# Changes to a minibinder against ThiS

The target is the sulfur carrier protein ThiS from Aliivibrio.

Target sequence: MSDLMSIELNGVSYRVEVTHTLSSFLEYHGIDTQGCAVAISNQIIPRSEWQKRGLSQGESISLFQAIAGG

Starting minibinder, 92 residues: SSPADIIGLLIVLVIVIEEGITLREKGISGKEFDKKIEKYLNAFKNRVKKVLPDIALEAARKFVDKNYPGDPVADEIKKRAEAIIEEAKKQQ

This is the structural model for those sequences.
């Protein structure tokens, strides 16, 4: 069994492989990111950086929408 | 102007830029680009109301220059964001 870590997305906890990047994490969980921005530790991560941004145990990802979807 | 208001402004700015980049990658330009980006620019306009104009201007410029250097779509959206902030400044 590969190594797992705990990652939070908007307060919801996920157990995921330690090899995930921000982009692969979002894709694996089917997260629709159109019209969204992502921040980790109060730092906005531009979309061009998502595929190279690794994740670490206990990181909390915030996903924001510019326009409330309802 | 609280730090949360500045962060919220920058979050929306990032979304405008990222949507703009996506549209241009699909070959969308001109009036269609303007029409599709309008809702995101309106969201940015609403965030500008919560931040002192000079602070908003400095924050937007620094962020775009740091995170999107030399990107022509980001440069265009930066100019539009600056115009929105300057217009808001005139109305205060």

All structures and binding effects described here are predicted by computation, not measured.

## Glu18 to Leu

What happens when binder Glu18, in helix 1, changes to Leu?

The variant ranks far worse than the starting design, which remains the reference, meaning the best design so far. Glu18 forms a salt bridge with target Arg47 and a hydrogen bond to its backbone. A leucine side chain can make neither, a likely reason for the drop, though the variant cannot be placed reliably on the target.

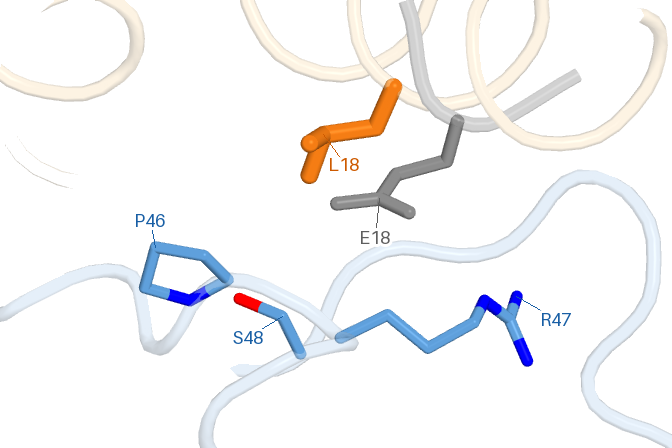
Glu18 to Leu is overlaid on the earlier design's pose, with the old side chain gray, the new one orange, and target Pro46, Arg47 and Ser48 blue. Dashes in these pictures mark polar contacts in a single prediction; the description keeps to bonds found in a majority of the models.

## Ile11 to Phe and Lys39 to Tyr

How does the binder fare with Phe replacing Ile11 in helix 1 and Tyr replacing Lys39 in helix 2?

The predicted effect is negative, and neither change is kept. In the reference, Ile11 rests against target Ile44 and Phe64, and Lys39 against target Ile67. The variant's binding geometry is uncertain, so contacts cannot show which ring is responsible.

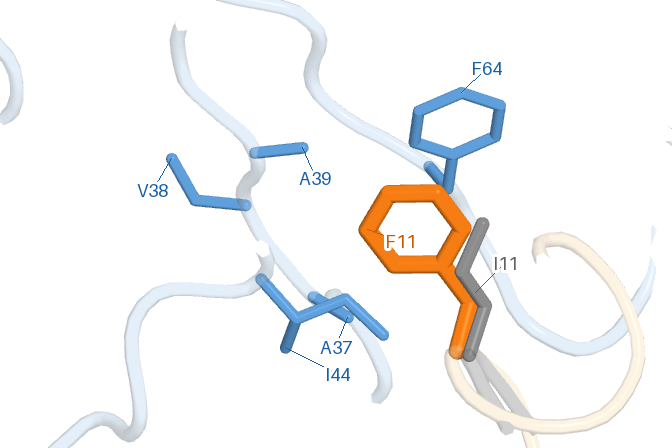
Ile11 to Phe is shown with target Ala39, Ile44 and Phe64.

## Val14 to Asn

What follows from changing binder Val14, in helix 1, to Asn?

This variant ranks better and becomes the reference. Both side chains lie against target Ile44, while binder Glu18 loses its salt bridge to target Arg47. These contacts do not explain the gain.

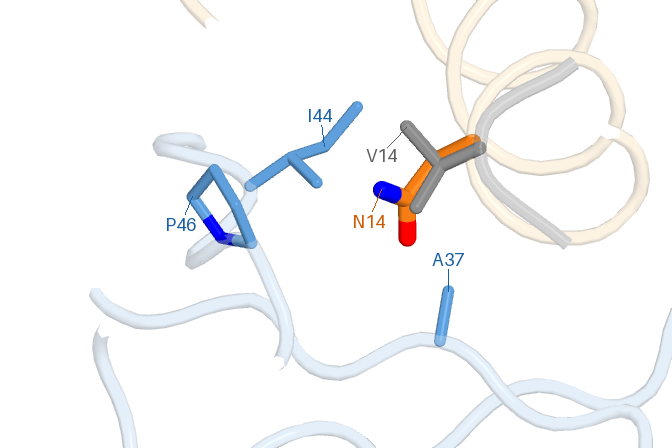
Val14 to Asn appears beside target Ala37, Ile44 and Pro46.

## Phe63 to Arg

Does it matter if binder Phe63, in helix 3, becomes Arg?

The ranking hardly moves, so Phe63 stays. Arginine only grazes target Ile44, where the ring was seated. New contacts elsewhere may compensate: binder Glu18 meets target Pro46, binder Glu19 meets target Gln34, and binder Thr22 hydrogen-bonds to target Arg47.

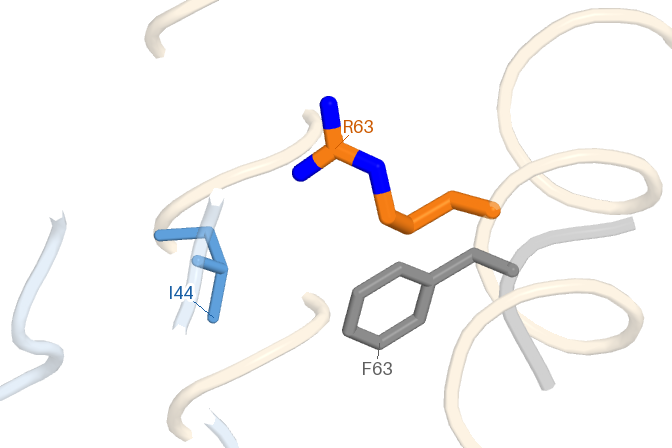
Phe63 to Arg is drawn with target Ile44.

## Glu18 to Asp

What is the effect of shortening binder Glu18 to Asp?

The change is predicted to stabilize the complex greatly and is carried forward. Like glutamate, Asp18 lies against target Arg47 and hydrogen-bonds to its backbone. The contacts alone do not explain the gain, but the shorter acid may hold that bond with less strain or less loss of flexibility.

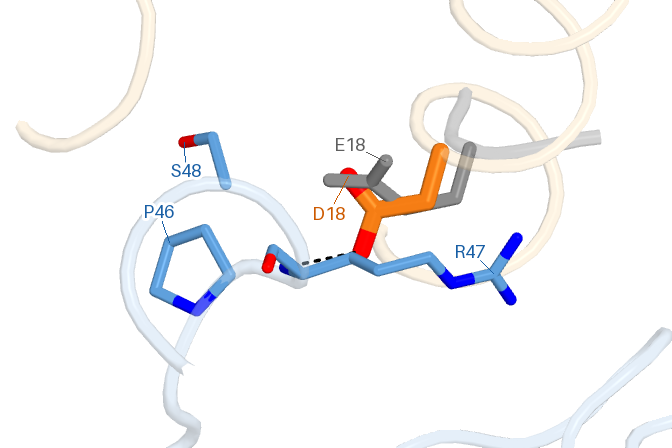
Glu18 to Asp is shown near target Pro46, Arg47 and Ser48.

## Ile11 to Tyr and Tyr68 to Phe

Where does a variant rank with binder Ile11 changed to Tyr and loop residue Tyr68 to Phe?

It ranks about level with the reference and is set aside. Tyr11 keeps target Ile44 and Phe64 and adds Ala39, while binder Val12 and Ile15 also reach target Phe64. Phe68 still leans on target Pro46, a contact that seems not to need the hydroxyl. The extra packing brings no net predicted benefit.

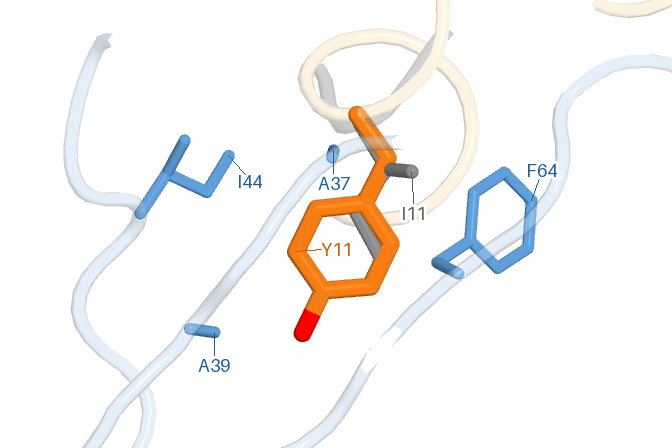
Ile11 to Tyr appears among target Ala37, Ala39, Ile44 and Phe64.

## Glu19 to Ser

What if binder Glu19, in helix 1, becomes Ser?

The variant ranks worse, and Glu19 stays. In the current reference, the glutamate hydrogen-bonds to the backbone of target Gly35 and forms a salt bridge with target Arg47. Serine makes no lasting contact, probably because it is short and uncharged.

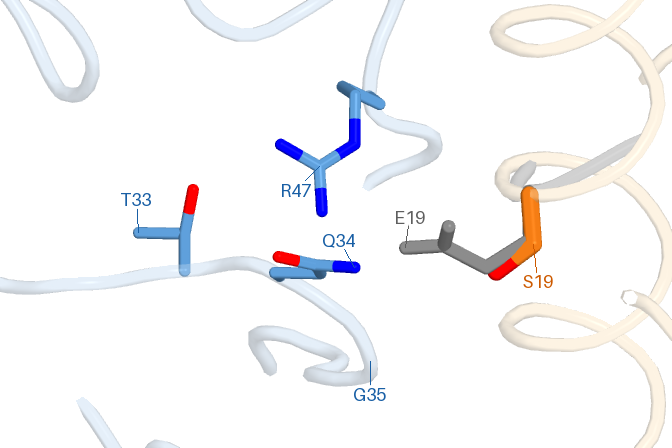
Glu19 to Ser is drawn with target Gln34, Gly35 and Arg47.

## Asn14 to Ser and Thr22 to Asp

How do Asn14 to Ser and Thr22 to Asp, both in binder helix 1, act together?

Their predicted effect is positive, and both enter the reference. Asn14 sat against target Ile44, whereas Ser14 only brushes it and target Ala37. At binder position 22, a hydrogen bond to target Arg47 becomes a salt bridge. That charge pairing is a plausible cause, but neither change is tested alone.

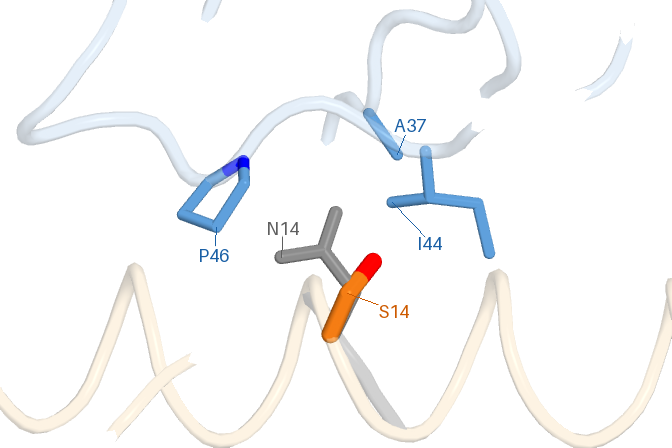
Asn14 to Ser is shown beside target Ala37, Ile44 and Pro46.

## Ile11 to Trp

How does the complex respond when binder Ile11 becomes Trp?

The change is predicted to destabilize it and is dropped. Trp11 adds target Ala39 to Ile44 and Phe64, and binder Ile15 gains target Phe64, but binder Tyr40 loses target Ala66. The bulky double ring may shift the fit elsewhere.

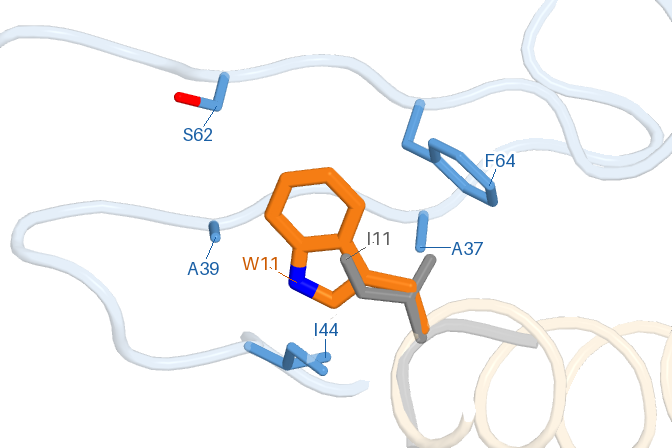
Ile11 to Trp appears with target Ala39, Ile44, Ser62 and Phe64.

## Lys66 to Glu

What comes of reversing a charge in binder helix 3, Lys66 to Glu?

The predicted effect is neutral, and the reference stands. Lys66 only skims target Gln43, and Glu66 has no persistent partner on the target. The position is probably too peripheral for its charge to matter much.

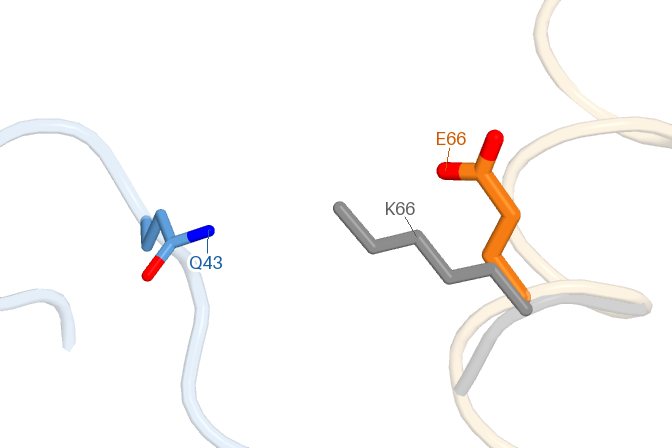
Lys66 to Glu is drawn near target Gln43.

## Glu19 to Asp and Lys39 to Met

How does the binder rank with Glu19 changed to Asp and Lys39 to Met?

It ranks worse, so neither is retained. Asp19 preserves the hydrogen bond to the target Gly35 backbone and the salt bridge to target Arg47, but no longer nestles against target Gln34 and Gly35. Met39 touches target Ile67 as lysine did. The lost packing is a possible cause, though this pair alone cannot establish it.

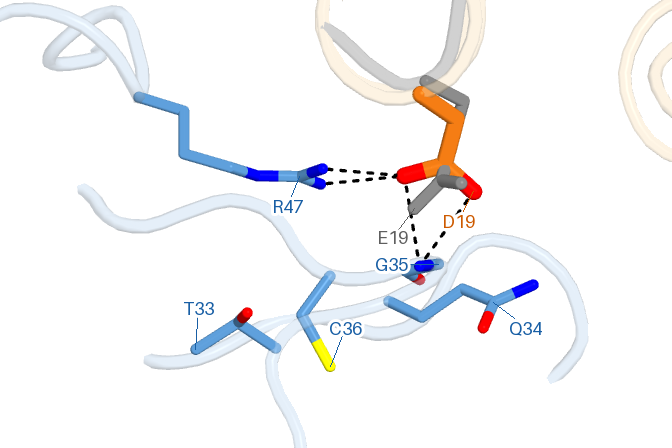
Glu19 to Asp is shown with target Gln34, Gly35 and Arg47.

## Ser14 to Trp and Asp22 to Tyr

What results when binder Ser14 becomes Trp and Asp22 becomes Tyr?

The predicted effect is strongly negative, and the pair is discarded. No dependable model of the bound variant emerges. Tyrosine cannot reproduce the salt bridge from Asp22 to target Arg47, and tryptophan may crowd target Ala37 and Ile44, which serine only brushed. Either or both could be responsible.

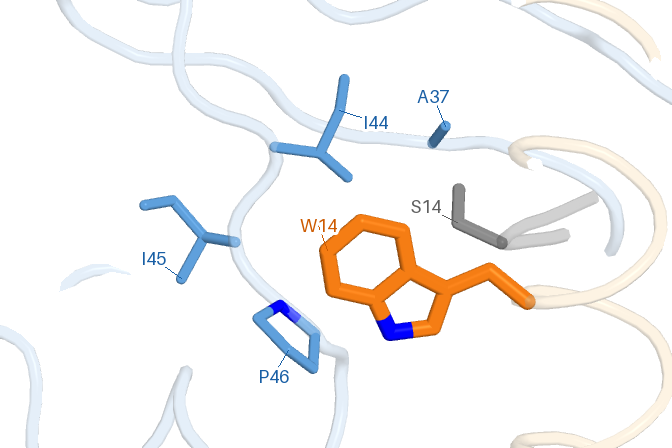
Ser14 to Trp appears beside target Ala37, Ile44, Ile45 and Pro46.

## Tyr68 to Trp

Does changing the binder's loop residue Tyr68 to Trp alter the ranking?

It makes little difference, and Tyr68 remains. Both rings rest on target Pro46, as phenylalanine did earlier. Aromatic faces pair well with proline, and the particular ring seems unimportant here.

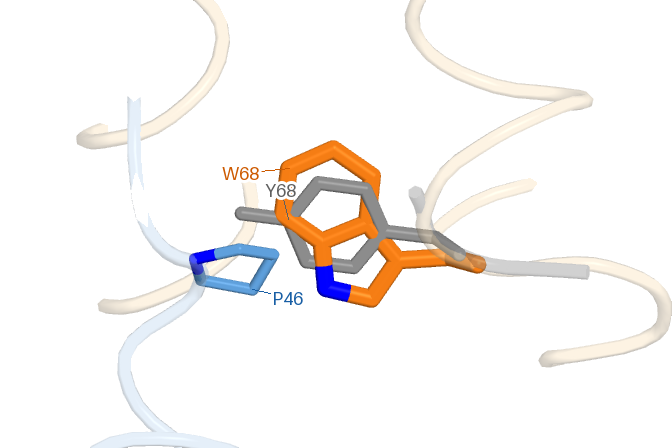
Tyr68 to Trp is drawn with target Pro46.

## Lys39 to Met

What does binder Lys39 to Met do by itself?

The variant ranks about the same and is not adopted. Either side chain lies along target Ile67, suggesting that lysine serves through its carbon chain more than its charge. This also points to Asp19 as the likely liability in the earlier pair containing Met39.

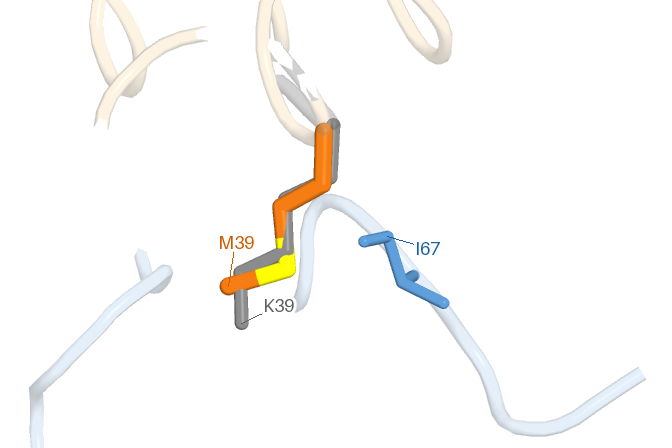
Lys39 to Met is shown next to target Ile67.

## Glu19 to Thr

How does Thr compare with Glu at binder position 19?

Threonine is predicted to destabilize the complex, so Glu19 stays. The position loses its hold on target Gln34, Gly35 and Arg47, and binder Asp22 also loses its salt bridge to that arginine. Glu19 may help orient the arginine for the neighboring acid.

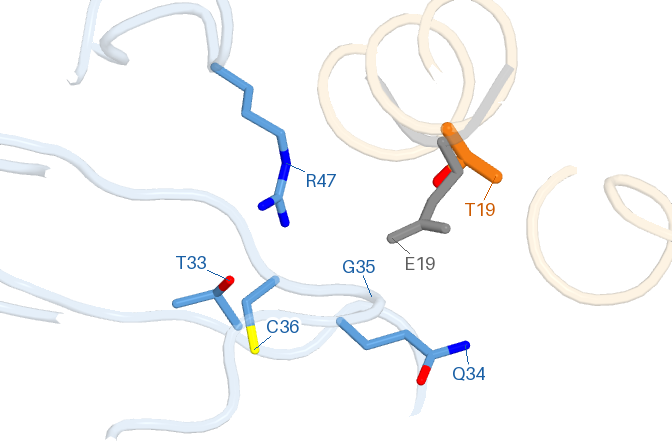
Glu19 to Thr appears near target Gln34, Gly35 and Arg47.

## Glu19 to Val

And if binder Glu19 becomes Val?

This variant ranks far worse and is dropped. As with threonine, the position loses steady contact and binder Asp22 no longer pairs with target Arg47. The contacts do not explain the larger penalty, though a wholly nonpolar side chain may be especially unsuited to this polar site.

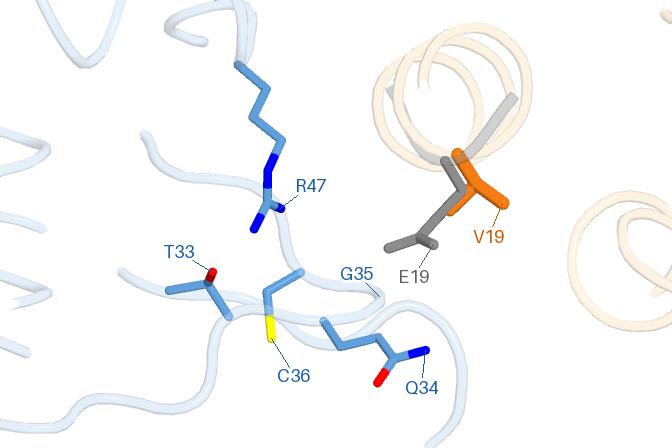
Glu19 to Val is drawn beside target Gln34, Gly35 and Arg47.

## Ser14 to Asn and Lys39 to Pro

What happens when binder Ser14 returns to Asn while Lys39 becomes Pro?

The predicted effect is negative, leaving the reference unchanged. Asn14 regains fuller contact with target Ile44, but Pro39 scarcely reaches target Ile67. Proline lacks a backbone amide hydrogen and may disturb helix 2, although the two effects are not separated here.

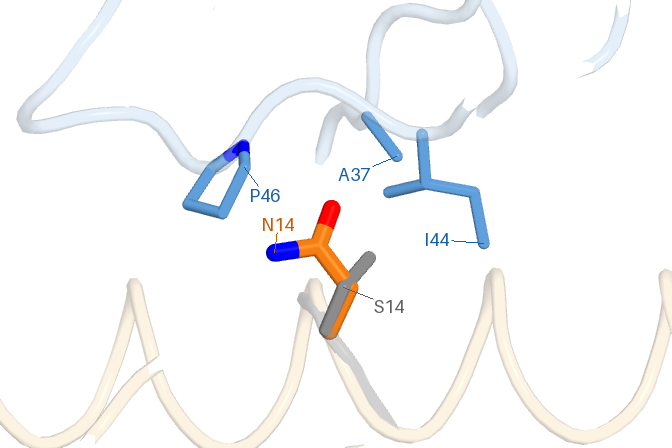
Ser14 to Asn is shown with target Ala37, Ile44 and Pro46.

## Ile15 to Leu

What is the outcome of changing binder Ile15, in helix 1, to Leu?

The change is predicted to destabilize the complex severely and is not kept. Ile15 fits against target Gly35, Cys36, Ala37 and Ala66. Leucine loses Ala37, and binder Glu19 loses its packing against target Gln34 and Gly35 along with its backbone hydrogen bond. Moving the side chain's branch outward seems to upset both fits.

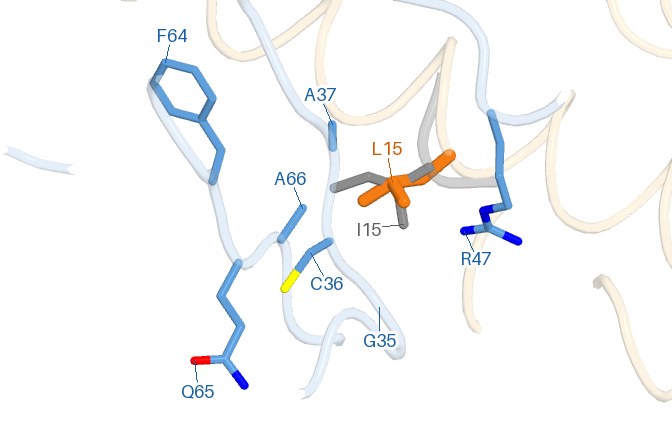
Ile15 to Leu appears among target Gly35, Cys36, Ala37 and Ala66.

## Ile15 to Val and Asn67 to Thr

Where does the binder rank with Ile15 changed to Val and Asn67, in helix 3, to Thr?

It roughly ties with the reference, which is retained. Val15 keeps isoleucine's target partners, perhaps because it also branches next to the backbone, and Thr67 stays on target Pro46. Binder Val12 gains target Ala66, while binder Ile11, Glu19 and Tyr40 lose packing on target Ile44, Gly35 and Ala66, respectively.

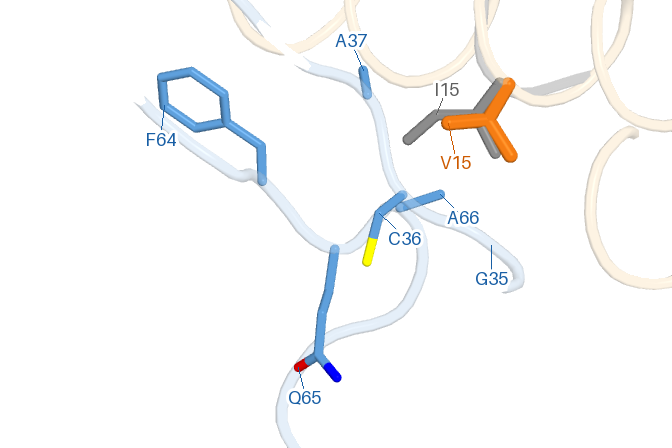
Ile15 to Val is drawn with target Gly35, Cys36, Ala37 and Ala66.

## Val14 to Ser, Glu18 to Asp and Thr22 to Asp

The best design overall differs from the start by these three changes. It ranks far better than the starting design, and its interface is predicted with confidence.

Final sequence: SSPADIIGLLIVLSIVIDEGIDLREKGISGKEFDKKIEKYLNAFKNRVKKVLPDIALEAARKFVDKNYPGDPVADEIKKRAEAIIEEAKKQQ

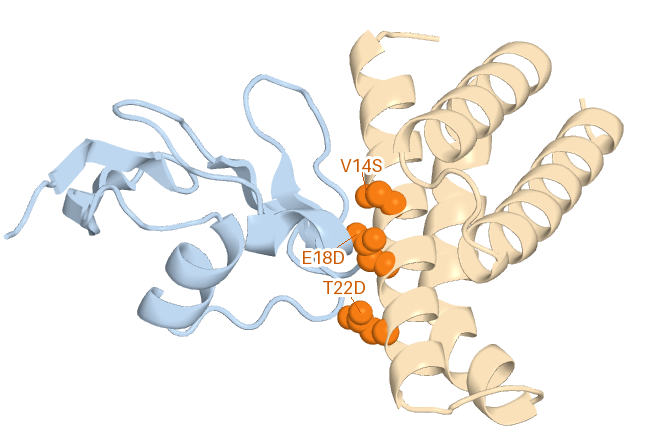
The whole final complex is shown with the target pale blue, the binder pale orange, and side chains that differ from the start as orange spheres.

## What ThiS wants from a binder

The predictions favor a cluster of acids on binder helix 1 around target Arg47, each of a suitable length. Position 18 does best with Asp, which hydrogen-bonds to the arginine's backbone. Position 19 does best with Glu, which spans target Gln34, Gly35 and Arg47. Asp22 adds a salt bridge, though its predicted benefit is seen only together with Ser14.

Beside this cluster, they favor Ile at binder position 15, against target Gly35 to Ala37 and Ala66, with Val apparently tolerated. Binder Ile11 and Phe63 cover target Ile44, binder Lys39 and Tyr40 meet target Ile67, and binder Asn67 and Tyr68 rest on target Pro46. There is some latitude here: Met39, Arg63 and Trp68 each leave the binder's rank about unchanged.

The predictions disfavor Leu at binder positions 15 and 18, shorter or uncharged residues at 19, and Trp at 11. Phe11 with Tyr39, Trp14 with Tyr22, and Asn14 with Pro39 are disfavored as pairs.